Arsenate reductase is an enzyme that reduces arsenate to arsenite. The site considered here spanned part of a helix and several loops, a surface rich in arginine with glutamates scattered among the positive charges.

Target sequence: MTDLTLYHNPRCSKSRGALELLEARGLTPTVVRYLETPLDAPQLRDLLAKLNISARQLLRSGEDEYKALNLADSSLSEAQLIDAMAAHPKLIERPILVAGERAVIGRPPEKILEILP

The starting design was a helical minibinder of 70 residues: SEKERLKREIRETFRGIPHAEELRRLAREEFPKLDDDARDLREFLEFLRSIRRKGRPSEADRRRVRLGVV

The predicted pose of the binder on its target:
């Protein structure tokens, strides 16, 4: 039985849609409200590895913090972007489903089905 | 702001969809609670415009509204 973790924002329509898709299939993921229980840098590195994307691909460029911290600056290192997301969890794209060693961003929410057993 | 403009257009688009009172009520009650960004609001607006062009929401459309609002 594969453990499922959903990084969830209950005020985000895509995140709510992902949770409902799992529940409709009889699945009960561990739900992490990452805005209340933020990921630290090691956890973010692990997540990015499972997603197989760069930190820049995980960033929400529409957030006020993205502009305020000048995160569009291409000279910022991977570590600097990860530190920004750890300090400002609103910057992290959501939802994210983790299933074992794999993860996916649920945009659209149906993408989470790609990594289900 | 762009988000407020999009929210106004979404409300106006709902008014133009016949046979959708349940969806309008659901959107009114839950929509203000959402913290969707402009990207998500633009997608929702286009979805509603497609329903309006069809003249009535299908069951799949109703499910999608419930997922995206609730």
């Amino acid at each position: 039985m594969t453990d499922l973790t959903l990084y969830h924002n209950p005020r985000c329509s895509k995140s709510r849609g992902a949770l409902e898709l799992l529940e409709a299939r009889g699945l009960t993921p561990t739900v992490v409200r990452y805005l209340e229980t933020p990921l630290d840098a090691p956890q973010l590195r692990d997540l990015l590895a499972k997603l197989n994307i760069s930190a820049r691909q995980l960033l929400r460029s529409g957030e006020d913090e993205y502009k305020a911290l000048n995160l569009a600056d291409s000279s910022l290192s991977e570590a600097q972007l990860i530190d920004a997301m750890a300090a400002h969890p609103k910057l992290i794209e959501r939802p994210i489903l983790v299933a074992g060693e794999r993860a996916v961003i649920g945009r659209p929410p149906e993408k989470i089905l790609e990594i289900l057993p | 702001s762009e988000k407020e403009r999009l929210k106004r257009e979404i409300r106006e688009t709902f008014r133009g969809i016949p046979h959708a009172e349940e969806l309008r009520r659901l959107a009114r009650e839950e929509f203000p609670k959402l913290d969707d960004d402009a990207r998500d609001l633009r997608e929702f607006l286009e979805f509603l415009r497609s329903i309006r062009r069809k003249g009535r929401p299908s069951e799949a459309d109703r499910r999608r509204v419930r997922l995206g609002v609730v």

No experiment stands behind the structures or affinities described here; all are computed predictions.

In the starting model, a binder loop carrying D35, D36 and D37 met target R11, S13, R60 and R94. The binder's third helix presented R39, D40 and E43 to nearby charges, while its fourth helix and tail lay by target R16 and E20. Each variant was built on and compared with the reference, the best design up to that point, initially the starting design.

The first variant, R39N, replaced a third-helix arginine that formed a salt bridge with target E93 while lying near the like charges of target R60 and R107. Predicted affinity fell sharply, and no reliable binding arrangement emerged. Asparagine is short and neutral, so losing the bridge probably cost more than any relief from repulsion repaid.

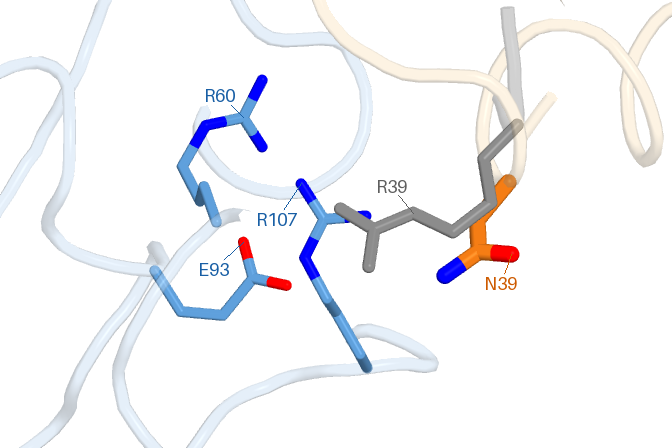
R39N is shown near target R60, E93 and R107, with the old side chain gray, the new one orange and target residues blue. Here and below, any dashes link polar atoms that lie close in one sampled model; only those that persist from model to model count as bonds in the text.

E30Y+K33E altered the binder's second helix, where E30 grazed target R16 and K33 made a backbone hydrogen bond to target R11. Computed binding went down. Y30 only brushed target R16 and E20, and E33 lay loosely by R11 and R16 without the hydrogen bond. Elsewhere, binder V69 gained packing against target E110 and V70 a backbone hydrogen bond to target K14, but R39 approached the like charge of target R94. The lost bond and added repulsion may have outweighed those gains.

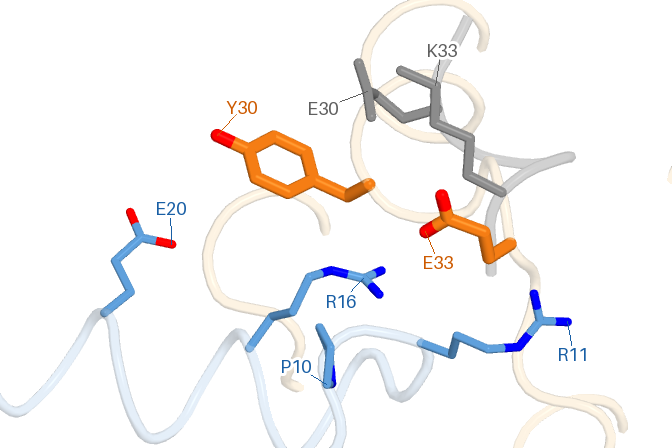
E30Y+K33E is shown with target P10, R11, R16 and E20.

E30D+E43Y shortened the same glutamate beside target R16 and replaced E43, the third-helix partner in a salt bridge with target K14. The result was a large fall in predicted affinity, with the binder's placement left uncertain. Loss of the charge pair was a plausible cause, although the edits were not tested separately.

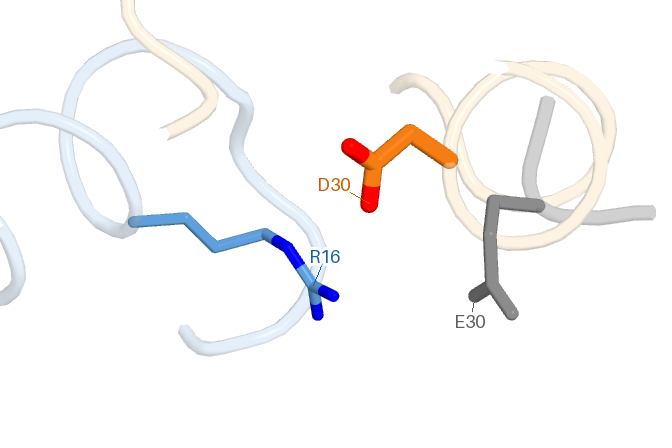
E30D is shown beside target R16, with the variant laid onto the reference pose.

R39M put methionine in place of the arginine that paired with target E93. Computed binding went down steeply, and the complex could not be modelled with confidence. Methionine retains much of arginine's reach and flexibility, which suggested that length without a charged tip was insufficient here.

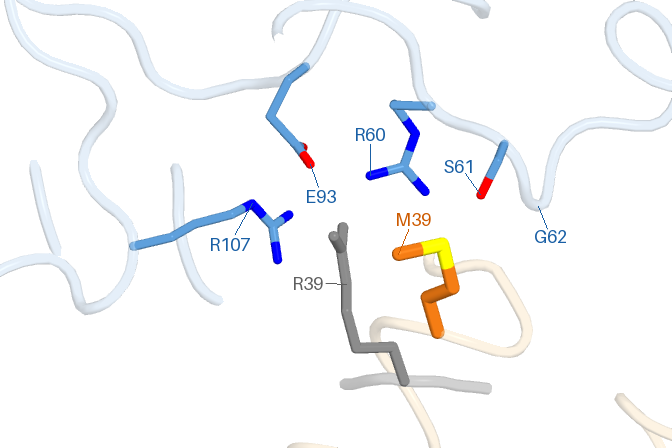
R39M is shown among target R60, S61, G62, E93 and R107.

In D36E+E43R, the first edit lengthened a loop aspartate that nestled against target S13 and hydrogen-bonded to its backbone and side chain. The second reversed the charge facing target K14. Predicted affinity fell far below the reference, leaving no dependable contacts to inspect. An extra methylene could have spoiled the close fit at S13, and arginine could have repelled K14.

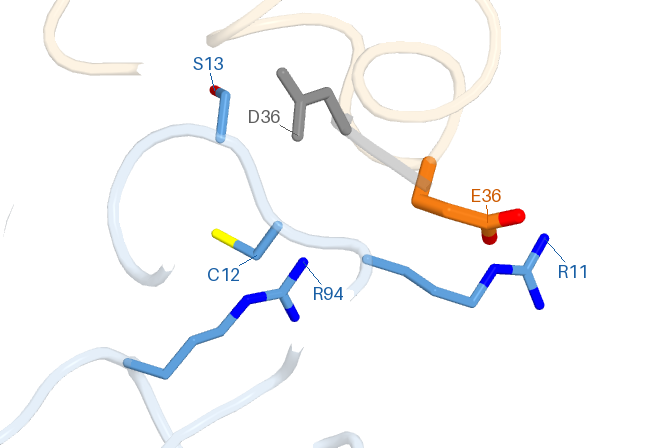
D36E is shown with target R11, C12, S13 and R94, with the variant laid onto the reference pose.

D37E+L67N changed the loop aspartate bridged to target R60 and the fourth-helix leucine resting against target E20. Computed binding went down by a wide margin, and no clear binding mode was found. Glutamate preserved the charge but may have misplaced it, while asparagine offered less nonpolar surface for packing. Either edit could have been responsible.

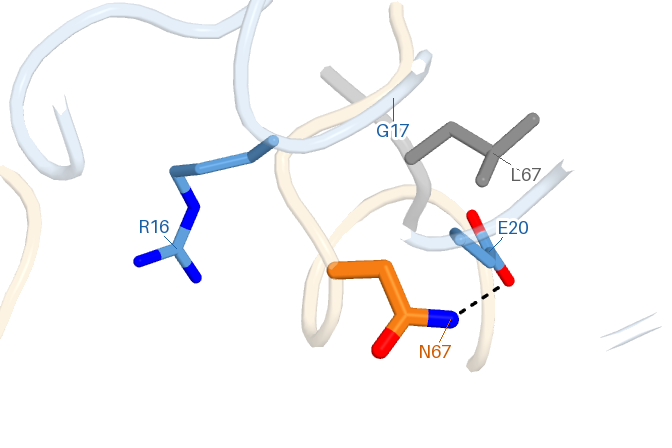
L67N is shown near target R16, G17 and E20.

L67R alone exchanged that leucine beside target E20 for arginine. Predicted affinity was essentially unchanged, and the starting design remained the reference. R67 kept the packing against E20, added a salt bridge to it and made a backbone hydrogen bond to target R16, against which binder V69 now also rested. Exposed charge pairs often barely repay the cost of displacing water, which may explain why the added contacts brought no clear gain.

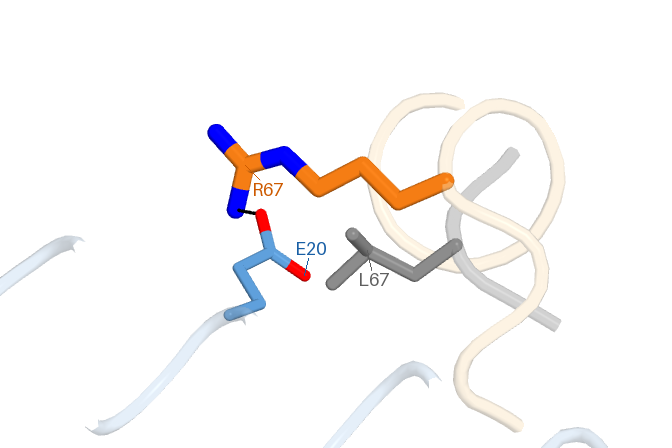
L67R is shown with target E20, with the old binder laid onto the new pose.

D40E added a methylene to the third-helix aspartate that formed salt bridges with target K14 and R107. Predicted affinity fell heavily, and the binder had no trustworthy placement. Since this single edit conserved charge, the likely requirement was geometric: a carboxylate held at aspartate's distance from the backbone.

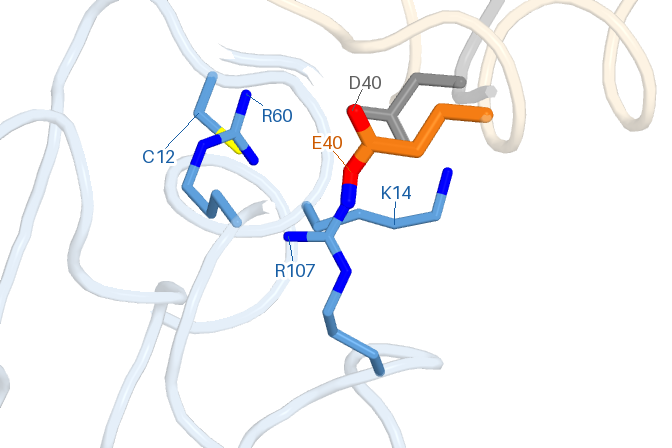
D40E is shown among target C12, K14, R60 and R107.

K33N+D40F replaced both the lysine that made a backbone hydrogen bond to target R11 and the aspartate paired with target K14 and R107. Computed binding went down greatly, without a reliable model of the complex. A bulky, uncharged ring seemed ill suited to those basic partners, though a contribution from K33N could not be excluded.

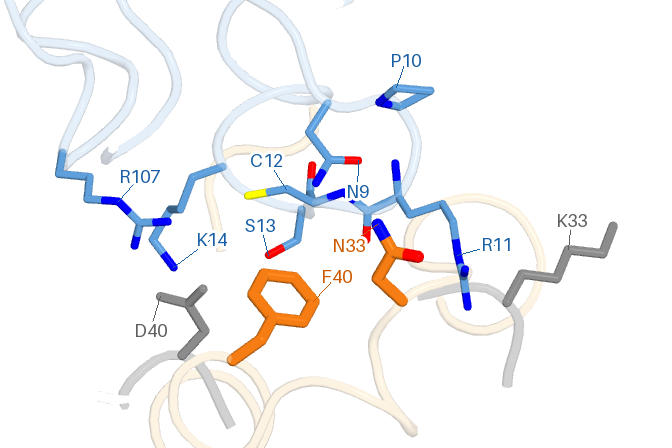
K33N+D40F is shown near target R11, K14 and R107, with the variant laid onto the reference pose.

D37R+V70L edited the aspartate paired with target R60 and the terminal valine, which made a backbone hydrogen bond to target R16. A steep fall in predicted affinity followed, and the new contacts could not be established. Placing arginine opposite arginine probably turned attraction into repulsion, but the effect of V70L was not isolated.

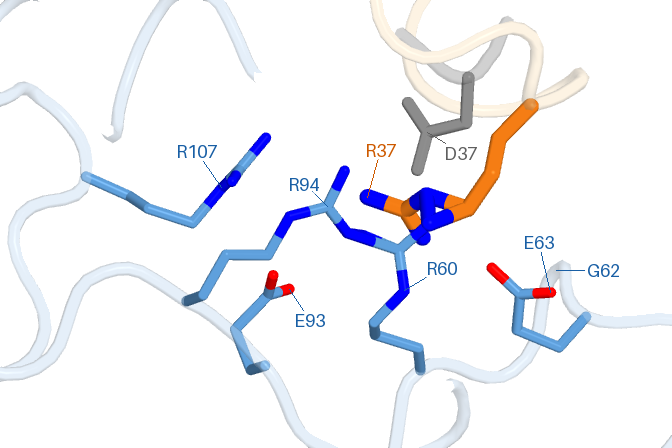
D37R is shown with target R60, E63, E93, R94 and R107.

L34A+V70I trimmed a loop leucine that lightly touched target R11, S13 and R16, and enlarged the terminal valine bonded to R16. Computed binding went down, though less severely than in the preceding variant. The binding arrangement was uncertain, so contacts offered no clear explanation.

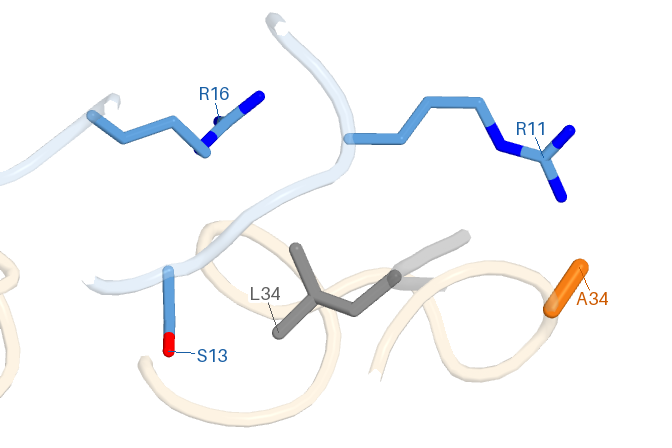
L34A is shown near target R11, S13 and R16, with the variant laid onto the reference pose.

K33R+R39L kept a positive residue at the backbone contact with target R11 and substituted leucine for the arginine bridged to target E93. Predicted affinity fell sharply, and no convincing complex formed in the model. Like asparagine and methionine, leucine could not supply the salt bridge, a likely common cause even though K33R accompanied it here.

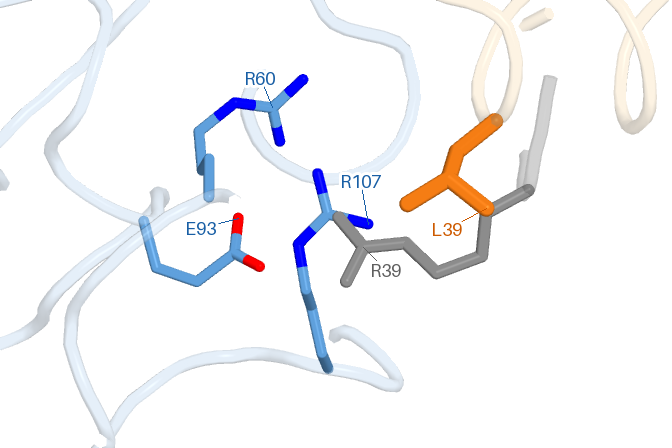
R39L is shown with target R60, E93 and R107.

L34G+G68F removed the loop side chain that skimmed target R11, S13 and R16, and installed a ring at a fourth-helix glycine scarcely in contact with S13. Predicted affinity rose, and this variant became the reference. The binder shifted on the target, with F68 lying against S13 and G34 just reaching R11. Binder D35 gained a hydrogen bond to target N9, and R39 moved clear of target R60. In exchange, L67 left target E20, while binder K3 and D37 approached the like charges of target R60 and E93, respectively. The ring may have filled unused space and the glycine may have let the loop adjust, but their contributions could not be separated.

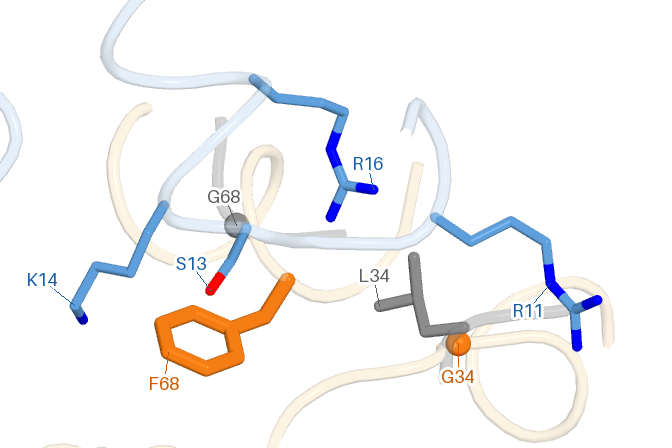
L34G+G68F is shown with target R11, S13, K14 and R16, with the old binder laid onto the new pose.

G34L+L67R restored leucine where glycine grazed target R11, and replaced L67, which now rested against target R16 and G17 and made a backbone hydrogen bond to R16. Computed binding went up, and both edits were carried forward. R67 formed a salt bridge with target E20, while L34 made only light contact with R11 and R16. Binder V70 regained its backbone bond to R16, although R39 lost packing against target R107 and E43 lost its bridge to target K14. Because L67R had earlier been neutral, the gain might have reflected a better setting for arginine next to F68, the return of leucine, or both.

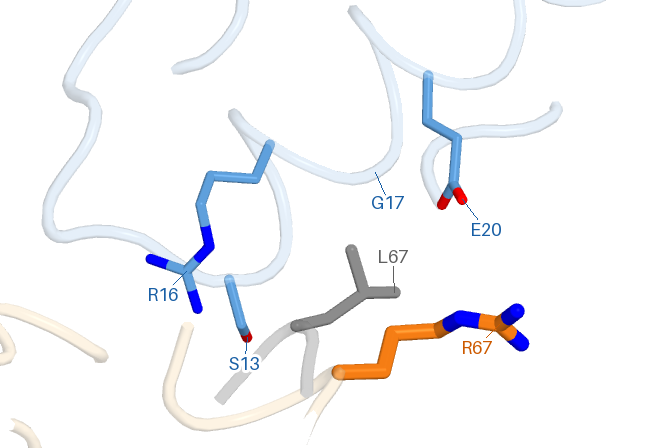
L67R is shown with target S13, R16, G17 and E20.

K33R+D40P changed a lysine now only brushing target R11 and the aspartate that lay against target K14 while pairing with R107. Predicted affinity fell a long way, with no secure placement for the binder. Proline removes the charge and tends to disrupt helices, making it the likelier cause, although K33R was never tested alone.

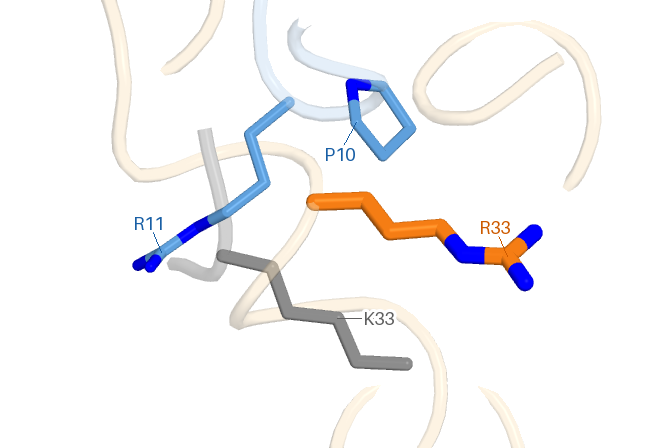
K33R is shown beside target P10 and R11.

V69L enlarged a fourth-helix valine in marginal contact with target R16. Computed binding went up, making this variant the reference. L69 still only grazed R16, so its own contacts did not explain the gain. Farther away, binder R39 recovered its packing against target R107 and E43 its salt bridge with target K14. Leucine favors helices more than valine does and may have helped indirectly by steadying the binder.

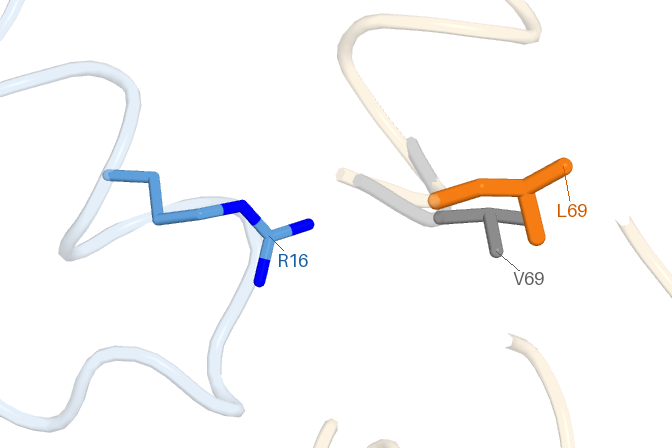
V69L is shown beside target R16.

The best design overall carried L67R+G68F+V69L, with position 34 back at leucine, and its predicted affinity was far above that of the start.

Final sequence: SEKERLKREIRETFRGIPHAEELRRLAREEFPKLDDDARDLREFLEFLRSIRRKGRPSEADRRRVRRFLV

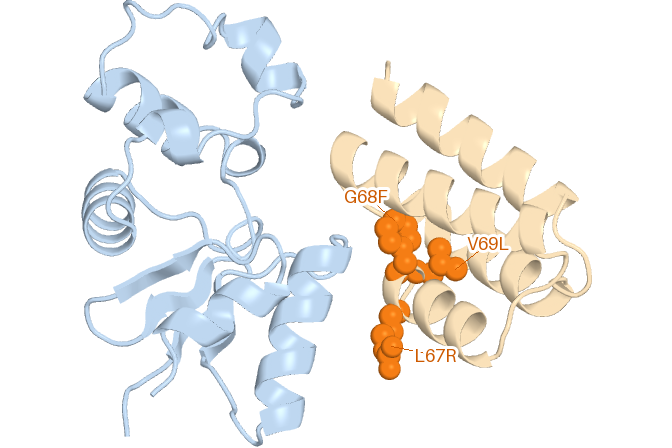
The whole final complex is shown with the target pale blue, the binder pale orange and the side chains that differ from the start as orange spheres.

Taken together, the predictions favored a precisely spaced acidic patch against this largely basic site. Binder D35 made hydrogen bonds with target N9, R11 and R94, partly through backbone atoms; D36 fitted against target C12 and S13; D37 paired with target R60 and R94; and D40 and E43 paired with target R107 and K14, respectively. Amid these acids, binder R39 supplied a long, positive partner for target E93. Single edits supported arginine at 39 and aspartate at 40 most directly, whereas the evidence for positions 36, 37 and 43 came from paired edits, and D35 was never varied.

At the binder's C-terminal end, predicted binding was best with arginine at 67 facing target E20, an aromatic ring at 68 against target S13, and leucine at 69. The changes to avoid, by these predictions, were neutralizing R39 and lengthening, removing or reversing the charges of the central acidic side chains, where even an exchange of aspartate for glutamate could be costly.